# Side-chain swaps in a nanobody against EutQ

Target, the ethanolamine utilization protein EutQ from Alphaproteobacteria: MTSTEKTPPRVARFADLSFAPRFAYPEMCEVTEVAGLADRSELAGGFARFRAAEIPWQVRYDELILVLEGQFSVETPEGVLSAGPRDTIWLPAGTPVTYRAEDALVFYSLQPASWASAEGEA

Starting nanobody: DVQLVESGGGVVQPGGSLRLSCVASGYISKFAFMGWYRQAPGKEREKVAHIFAVGYKNYADSAKGRFTISRDESKNTVYLQMNSLRPEDTAAYYCRAVRFPSERAYWGQGTLVTVSS

In silico complex, binder last:
């Protein structure tokens, strides 16, 4: 595999996206990745929709979150990060978080796209 | 493939203590977090405490100051020390672990705690 094997440039039309549940929290969060490891990309990005969500996680990657709709917050050991539309949240790898939202849509981007392969193939 | 088995539940008087254990059949280091949830009859399941891979701990308001979550990686076990127990703590207590949000969470079968005079 080489960098020349990346998928071609494209548009992901939001109206055509299919969200799938996050099976650890199927009633709280749905996601659709628009680019990532399948493209041989170093980064991954996509959309996440949250409904009545309280989702603990420890990020395994560097992450930027852009809020598109609603109010979105991230509880961290240093405090609660609250954001509305057009705000961004930065989360470095290793941060323990609890994502919270009643009804929010975000775009996330993370690096490395291969984070699950490096940690979770075993 | 990973199984979680809780133990340590029982009947105790108000003001008493119990220590719950959750033994995993695999290495607990692979989980992003583990935690305890409880469900009283007729109520929804609710968070009690979480412990993250890096050791950070998070508690529900009802547990703060009375309960302590901890882990022993050498025994693949997570504990919940419950002190100053009250009748409203009566519930089935479940261990939960998550490796990736894209996968279903692992749940134990539960252990019953009854606090009654």
């Amino acid at each position: 595999m080489t960098s020349t094997e990346k998928t071609p440039p494209r548009v992901a039309r939001f109206a055509d996206l299919s969200f799938a549940p996050r099976f650890a929290y199927p009633e709280m969060c749905e996601v659709t990745e628009v680019a990532g490891l399948a493209d041989r990309s170093e980064l991954a990005g996509g959309f996440a929709r949250f409904r009545a969500a309280e989702i603990p996680w420890q990020v395994r990657y560097d992450e930027l979150i852009l809020v598109l709709e609603g109010q979105f917050s991230v509880e961290t050991p240093e405090g609660v990060l609250s954001a509305g539309p057009r705000d961004t949240i930065w989360l470095p790898a290793g941060t323990p978080v609890t994502y919270r939202a009643e009804d929010a849509l975000v775009f996330y981007s993370l690096q490395p796209a291969s984070w699950a392969s490096a940690e979770g193939e075993a | 493939d990973v199984q979680l088995v809780e133990s340590g539940g029982g009947v105790v008087q108000p003001g008493g203590s119990l220590r719950l254990s959750c033994v995993a059949s695999g290495y607990i280091s692979k989980f992003a977090f583990m935690g305890w949830y409880r469900q009283a009859p007729g109520k929804e399941r609710e968070k009690v405490a979480h412990i993250f891979a890096v050791g950070y701990k998070n508690y529900a308001d009802s547990a703060k100051g009375r309960f302590t979550i901890s882990r022993d990686e050498s025994k693949n076990t997570v504990y919940l020390q419950m002190n100053s127990l009250r009748p409203e703590d009566t519930a089935a207590y479940y261990c939960r672990a998550v490796r990736f949000p894209s996968e279903r969470a692992y749940w134990g079968q539960g252990t019953l705690v009854t606090v009654s005079s």

The site centers on EutQ strand residues P56, W57 and Q58. Around them lie a patch formed by E75, P77, G94 and P96, the loop from R22 to Y25, and the C-terminal helix and tail from W115 onward. Numbering is sequential along each chain and follows no antibody scheme.

Nothing here is measured: the structures are computed, and each verdict on binding comes from scoring a predicted interface. Every variant is built on and compared with the working design, meaning the best one so far.

## V54D

Binder V54, in CDR2, rests against target Q58 and P96, and its backbone hydrogen bonds to Q58. With aspartate there, predicted affinity falls sharply. The model finds no reliable docking arrangement, probably because burying a carboxylate against a proline ring strips away its water without compensation.

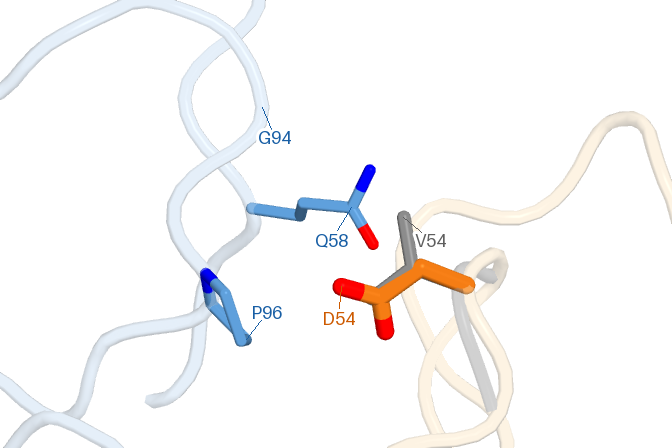
V54D laid onto the earlier design's pose, with the old side chain gray, the new one orange, and target Q58, G94 and P96 blue. These views use one predicted model apiece and draw its polar contacts as dashes; only those that persist from model to model count as bonds in the text.

## P101N

In CDR3, P101 touches target W57 and forms main-chain hydrogen bonds with F23 and A24. Asparagine is predicted to impair binding severely. No trustworthy pose remains to explain why, though a polar amide may sit poorly among the nearby aromatic rings, or it may alter the loop's shape.

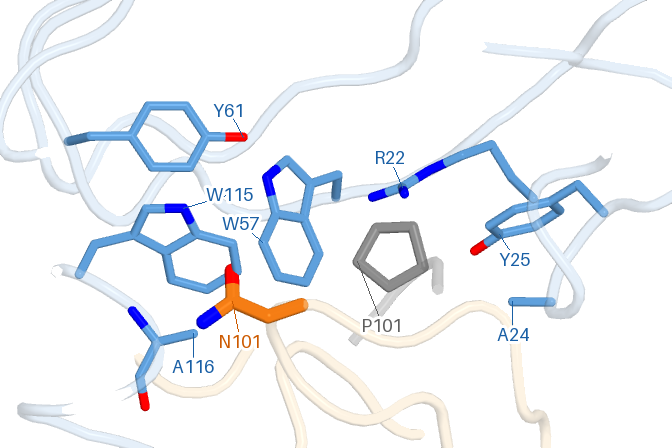
P101N laid onto the earlier design's pose, near target residues including A24, W57 and W115.

## R96A

Binder R96, at the base of CDR3, lies against target Y25 and hydrogen bonds to the A24 backbone. Trimming it to alanine is predicted to be harmless, with no real gain, so arginine stays.

A96 has no stable target contact, and binder K47 loses its salt bridge to target E54. Meanwhile, binder P101 picks up target R22 and W115, which may offset the losses.

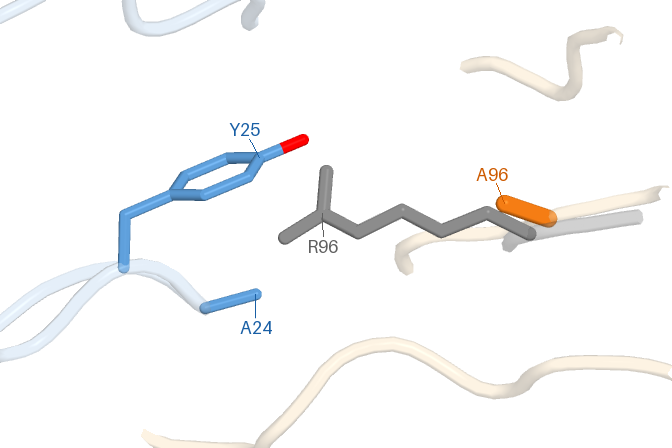
R96A with target A24 and Y25.

## A105D

A105, in CDR3, only grazes target F23 and A24. The swap to aspartate is predicted to improve binding, and it enters the working design.

D105 hydrogen bonds to target Y25, and binder R96 moves its hydrogen bond from A24 to that same tyrosine. Binder V98 and F100 gain contact with target W57, while the K47 salt bridge and binder F52's contact with target P56 disappear. The benefit may come from the new polar contacts, from CDR3 settling around W57, or both.

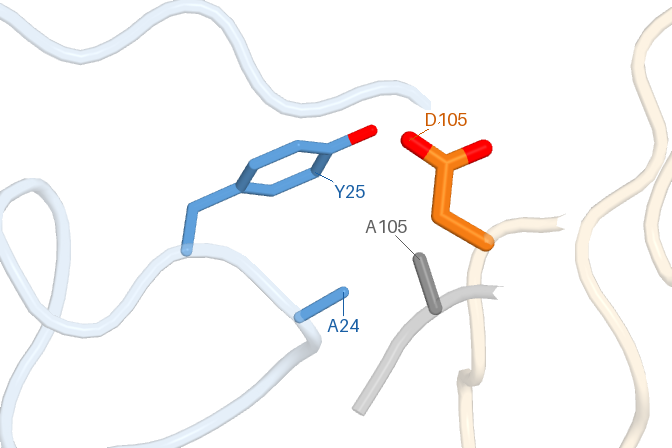
A105D with target A24 and Y25.

## K30V

K30, in CDR1, makes only glancing contact with G120 and A122 in the target's tail. The valine variant is far less likely to bind, by the model, and cannot be placed with confidence. Such light contacts don't explain so large a loss; an effect on CDR1 shape or on attraction to the acidic tail is possible.

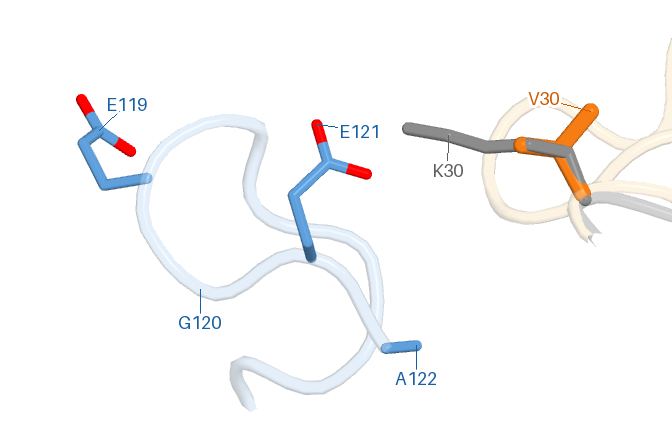
K30V with target E119, G120, E121 and A122.

## Y56S

Binder Y56, in CDR2, lies across target P77 and P96. Serine is predicted to be very harmful, and no dependable complex emerges. Aromatic rings stack well on prolines, so the likely problem is that serine keeps a hydroxyl but gives up the ring.

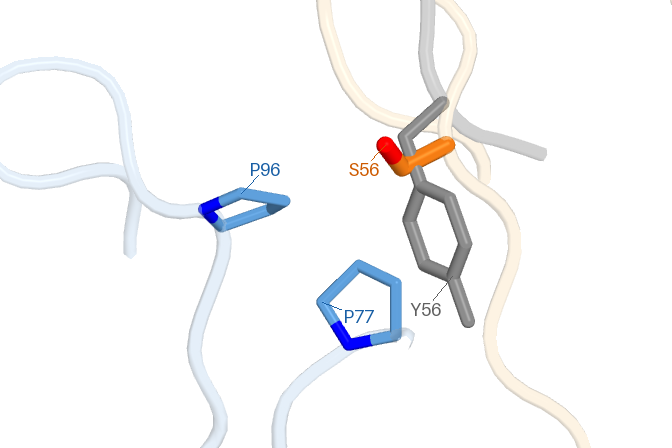
Y56S with target P77 and P96.

## Y56V

The same tyrosine, against target P77 and P96, now becomes valine. Predicted affinity drops steeply, again without a reliable pose. Taken with serine, this suggests that neither a hydroxyl nor a small hydrophobic group replaces the ring's reach and flat face.

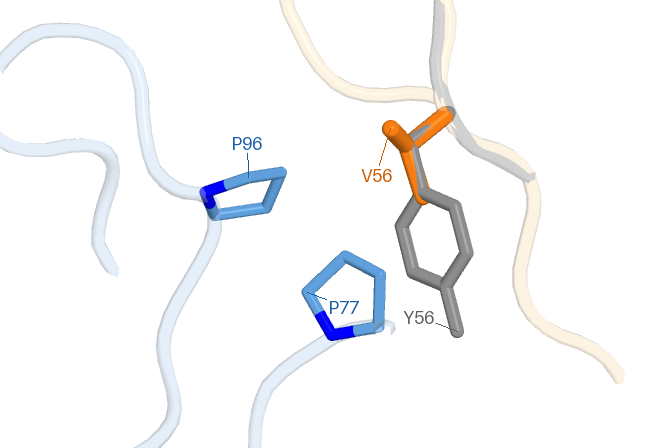
Y56V laid onto the earlier design's pose, with target P77 and P96.

## F100T

In the working design, binder F100 nestles against target W57, Q58 and R60. Threonine is predicted to impair binding, so phenylalanine stays.

T100 retains only W57, while binder P101 gains target W57 and loses A116. The smaller side chain probably cannot span the surface that the phenyl ring covers.

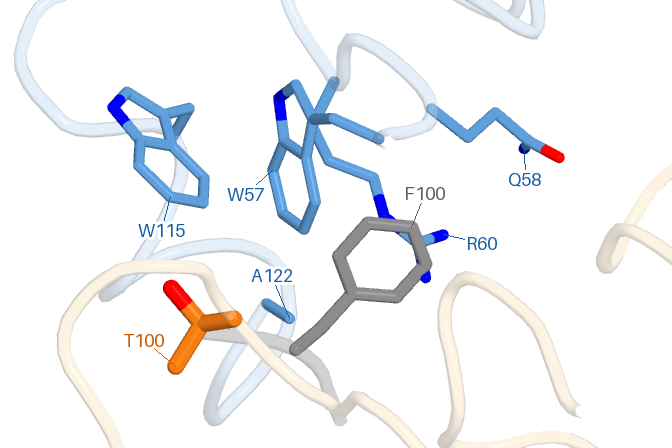
F100T with target W57, Q58, R60, W115 and A122.

## R96W

Binder R96 now hydrogen bonds to target Y25. Tryptophan here makes binding much less likely, by the model, and leaves no credible pose. Since alanine is tolerated in the starting design, crowding by the rigid indole is a plausible cause, although the arginine may also matter more once D105 is present.

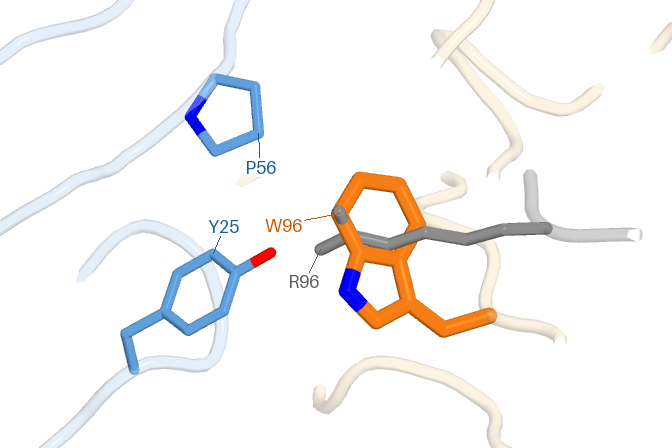
R96W with target Y25 and P56.

## E103Q

E103, in CDR3, forms a salt bridge with target R22, hydrogen bonds to the F23 backbone, and leans on F23 and W57. With glutamine, predicted affinity rises, and the working design becomes A105D+E103Q.

Q103 keeps the aromatic contacts, but the salt bridge and hydrogen bond go, as does binder D105's bond to target Y25. A neutral side chain may be cheaper to bury beside these rings, by enough to outweigh the lost ion pair.

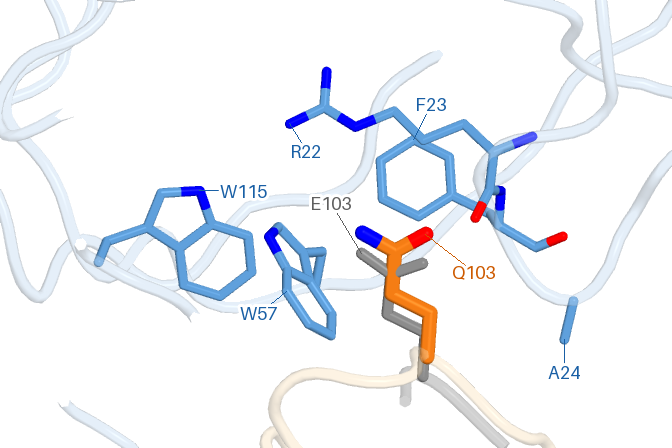
E103Q with target R22, F23, A24, W57 and W115.

## P101A

By this stage, binder P101 sits against the target helix at W115, A116 and E119. Alanine is predicted to be helpful and is carried forward, giving A105D+E103Q+P101A.

A101 contacts target E121 instead, which hardly explains the gain. Removing the ring may let CDR3 relax while keeping the side chain small and nonpolar. Proline is evidently dispensable here, so the asparagine result may reflect that residue's polarity or the different loop contacts of the starting design.

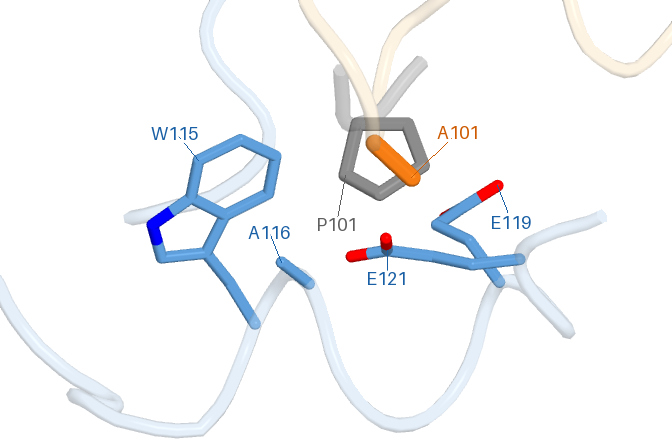
P101A with target W115, A116, E119 and E121.

## A32S

A32, in CDR1, sits against target W57. Predicted affinity falls with serine, and the swap is dropped.

S32 still touches W57. Binder R99 gains a salt bridge to target E121 and binder Q103 a hydrogen bond to the F23 backbone, but binder N58 loses its bond to target E75. That loss, or a hydroxyl pressed against the indole, may cost more than the additions return.

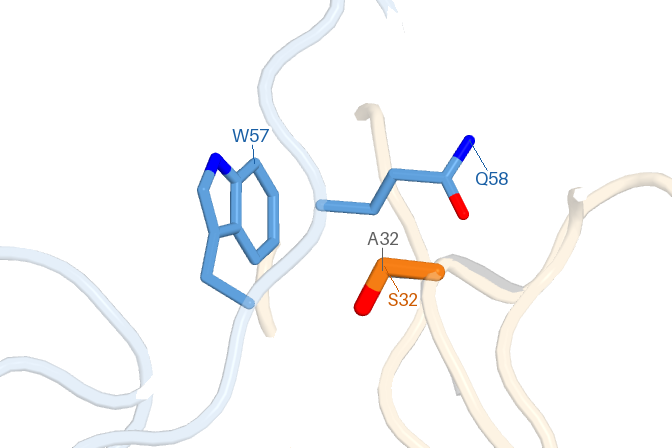
A32S with target W57 and Q58.

## V54D on A105D+E103Q+P101A

Binder V54 now touches target G94 as well as Q58 and P96, and keeps its backbone bond to Q58. Aspartate is predicted to impair binding severely, with no convincing placement of the nanobody. The same result in both backgrounds points to a local mismatch between the charge and this patch.

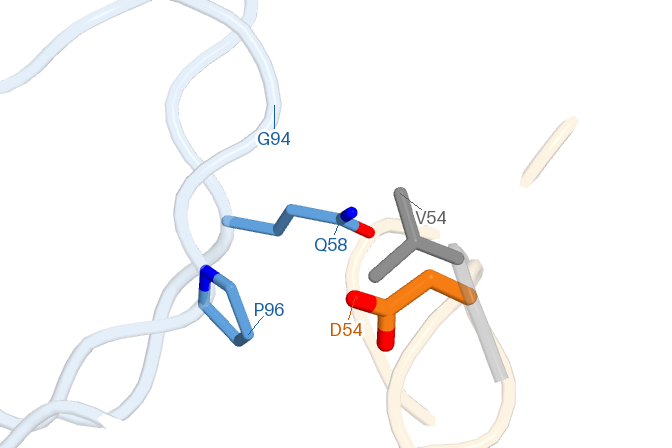
V54D with target Q58, G94 and P96.

## R104I

R104, in CDR3, just brushes target A24. The isoleucine variant is less likely to bind, by the model, so arginine remains.

I104 makes no lasting target contact, and neighboring Q103 loses its main-chain hydrogen bond with target A24. The effect may be indirect, with the beta-branched residue shifting the loop backbone.

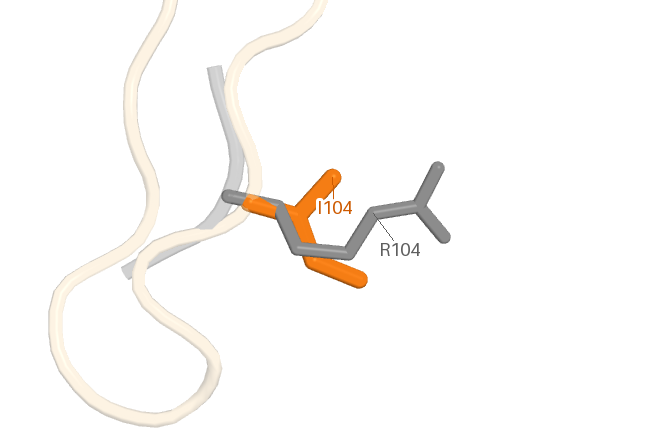
R104I, with no target residue close enough to be drawn.

## F100D

Binder F100 now reaches target E119 along with W57, Q58 and R60. Swapping in aspartate sends predicted affinity far down.

D100 merely skims target W57, W115 and E119, and binder Q103 loses its main-chain bond to target A24. As with threonine, lost ring packing is the likely cause, perhaps compounded here by repulsion from E119.

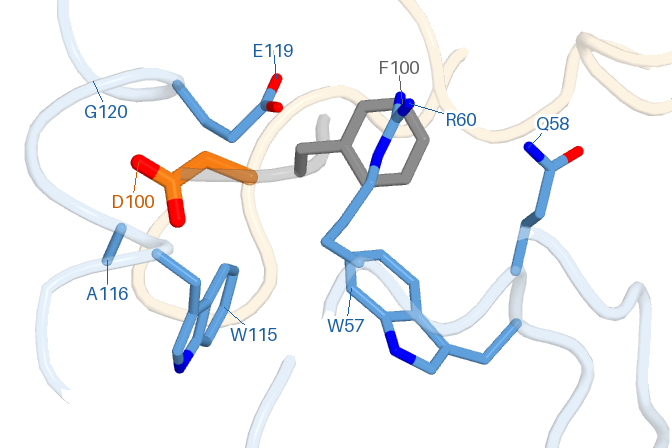
F100D with target residues including W57, Q58, R60, W115 and E119.

## Q103M

Binder Q103 lies against target R22, F23 and W57 and shares a main-chain hydrogen bond with A24. Methionine leaves predicted affinity about unchanged, so the working design keeps glutamine.

M103 holds the same packing partners and adds target W115, but lacks the A24 bond. Extra nonpolar contact may balance that loss, consistent with a position that suits long, uncharged side chains.

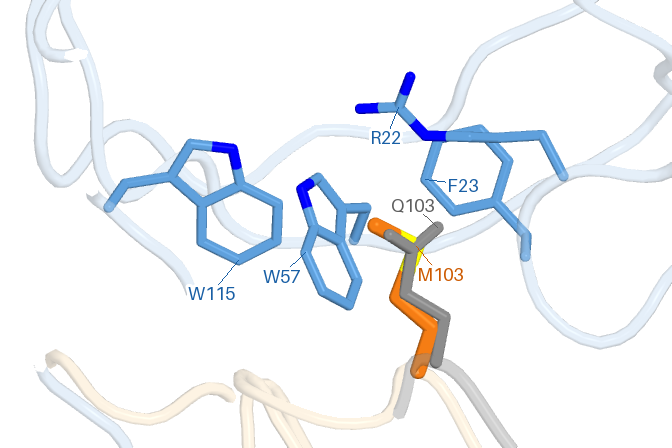
Q103M with target R22, F23, W57 and W115.

## The final design and what EutQ wants from a binder

The best design is P101A+E103Q+A105D, which is predicted to bind far better than the starting nanobody.

Final sequence: DVQLVESGGGVVQPGGSLRLSCVASGYISKFAFMGWYRQAPGKEREKVAHIFAVGYKNYADSAKGRFTISRDESKNTVYLQMNSLRPEDTAAYYCRAVRFASQRDYWGQGTLVTVSS

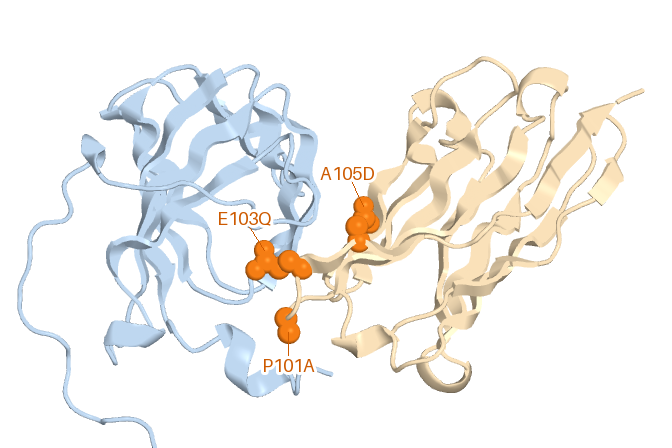
The whole final complex, with the target pale blue, the binder pale orange, and the side chains changed by P101A+E103Q+A105D as orange spheres.

The predictions favor an uncharged, largely nonpolar surround for target W57, supplied by binder A32, F52, V98, F100 and Q103. Among the residues tried, alanine does best at 32, phenylalanine at 100, and glutamine or methionine at 103.

At the target's prolines, they favor nonpolar V54 against P96 and aromatic Y56 across P77 and P96. Binder F33, H50 and F52 cover target P56, the backbones of A53 and V54 hydrogen bond to target Q58, and binder N58 bonds to target E75, although no swap isolates these contacts.

Elsewhere in CDR3, the model prefers a small alanine at 101 and aspartate at 105. D105 ends up against target A24 without its Y25 hydrogen bond, so that bond may not be the source of its value. Binder R96 does bond to Y25, though alanine is tolerated there in the starting design.

The predictions argue against aspartate at binder positions 54 and 100, small replacements for the rings at 56 and 100, serine at 32, tryptophan at 96 and asparagine at 101. They also favor keeping K30 and R104 over the branched hydrophobic residues tried, even though both make little direct contact with EutQ.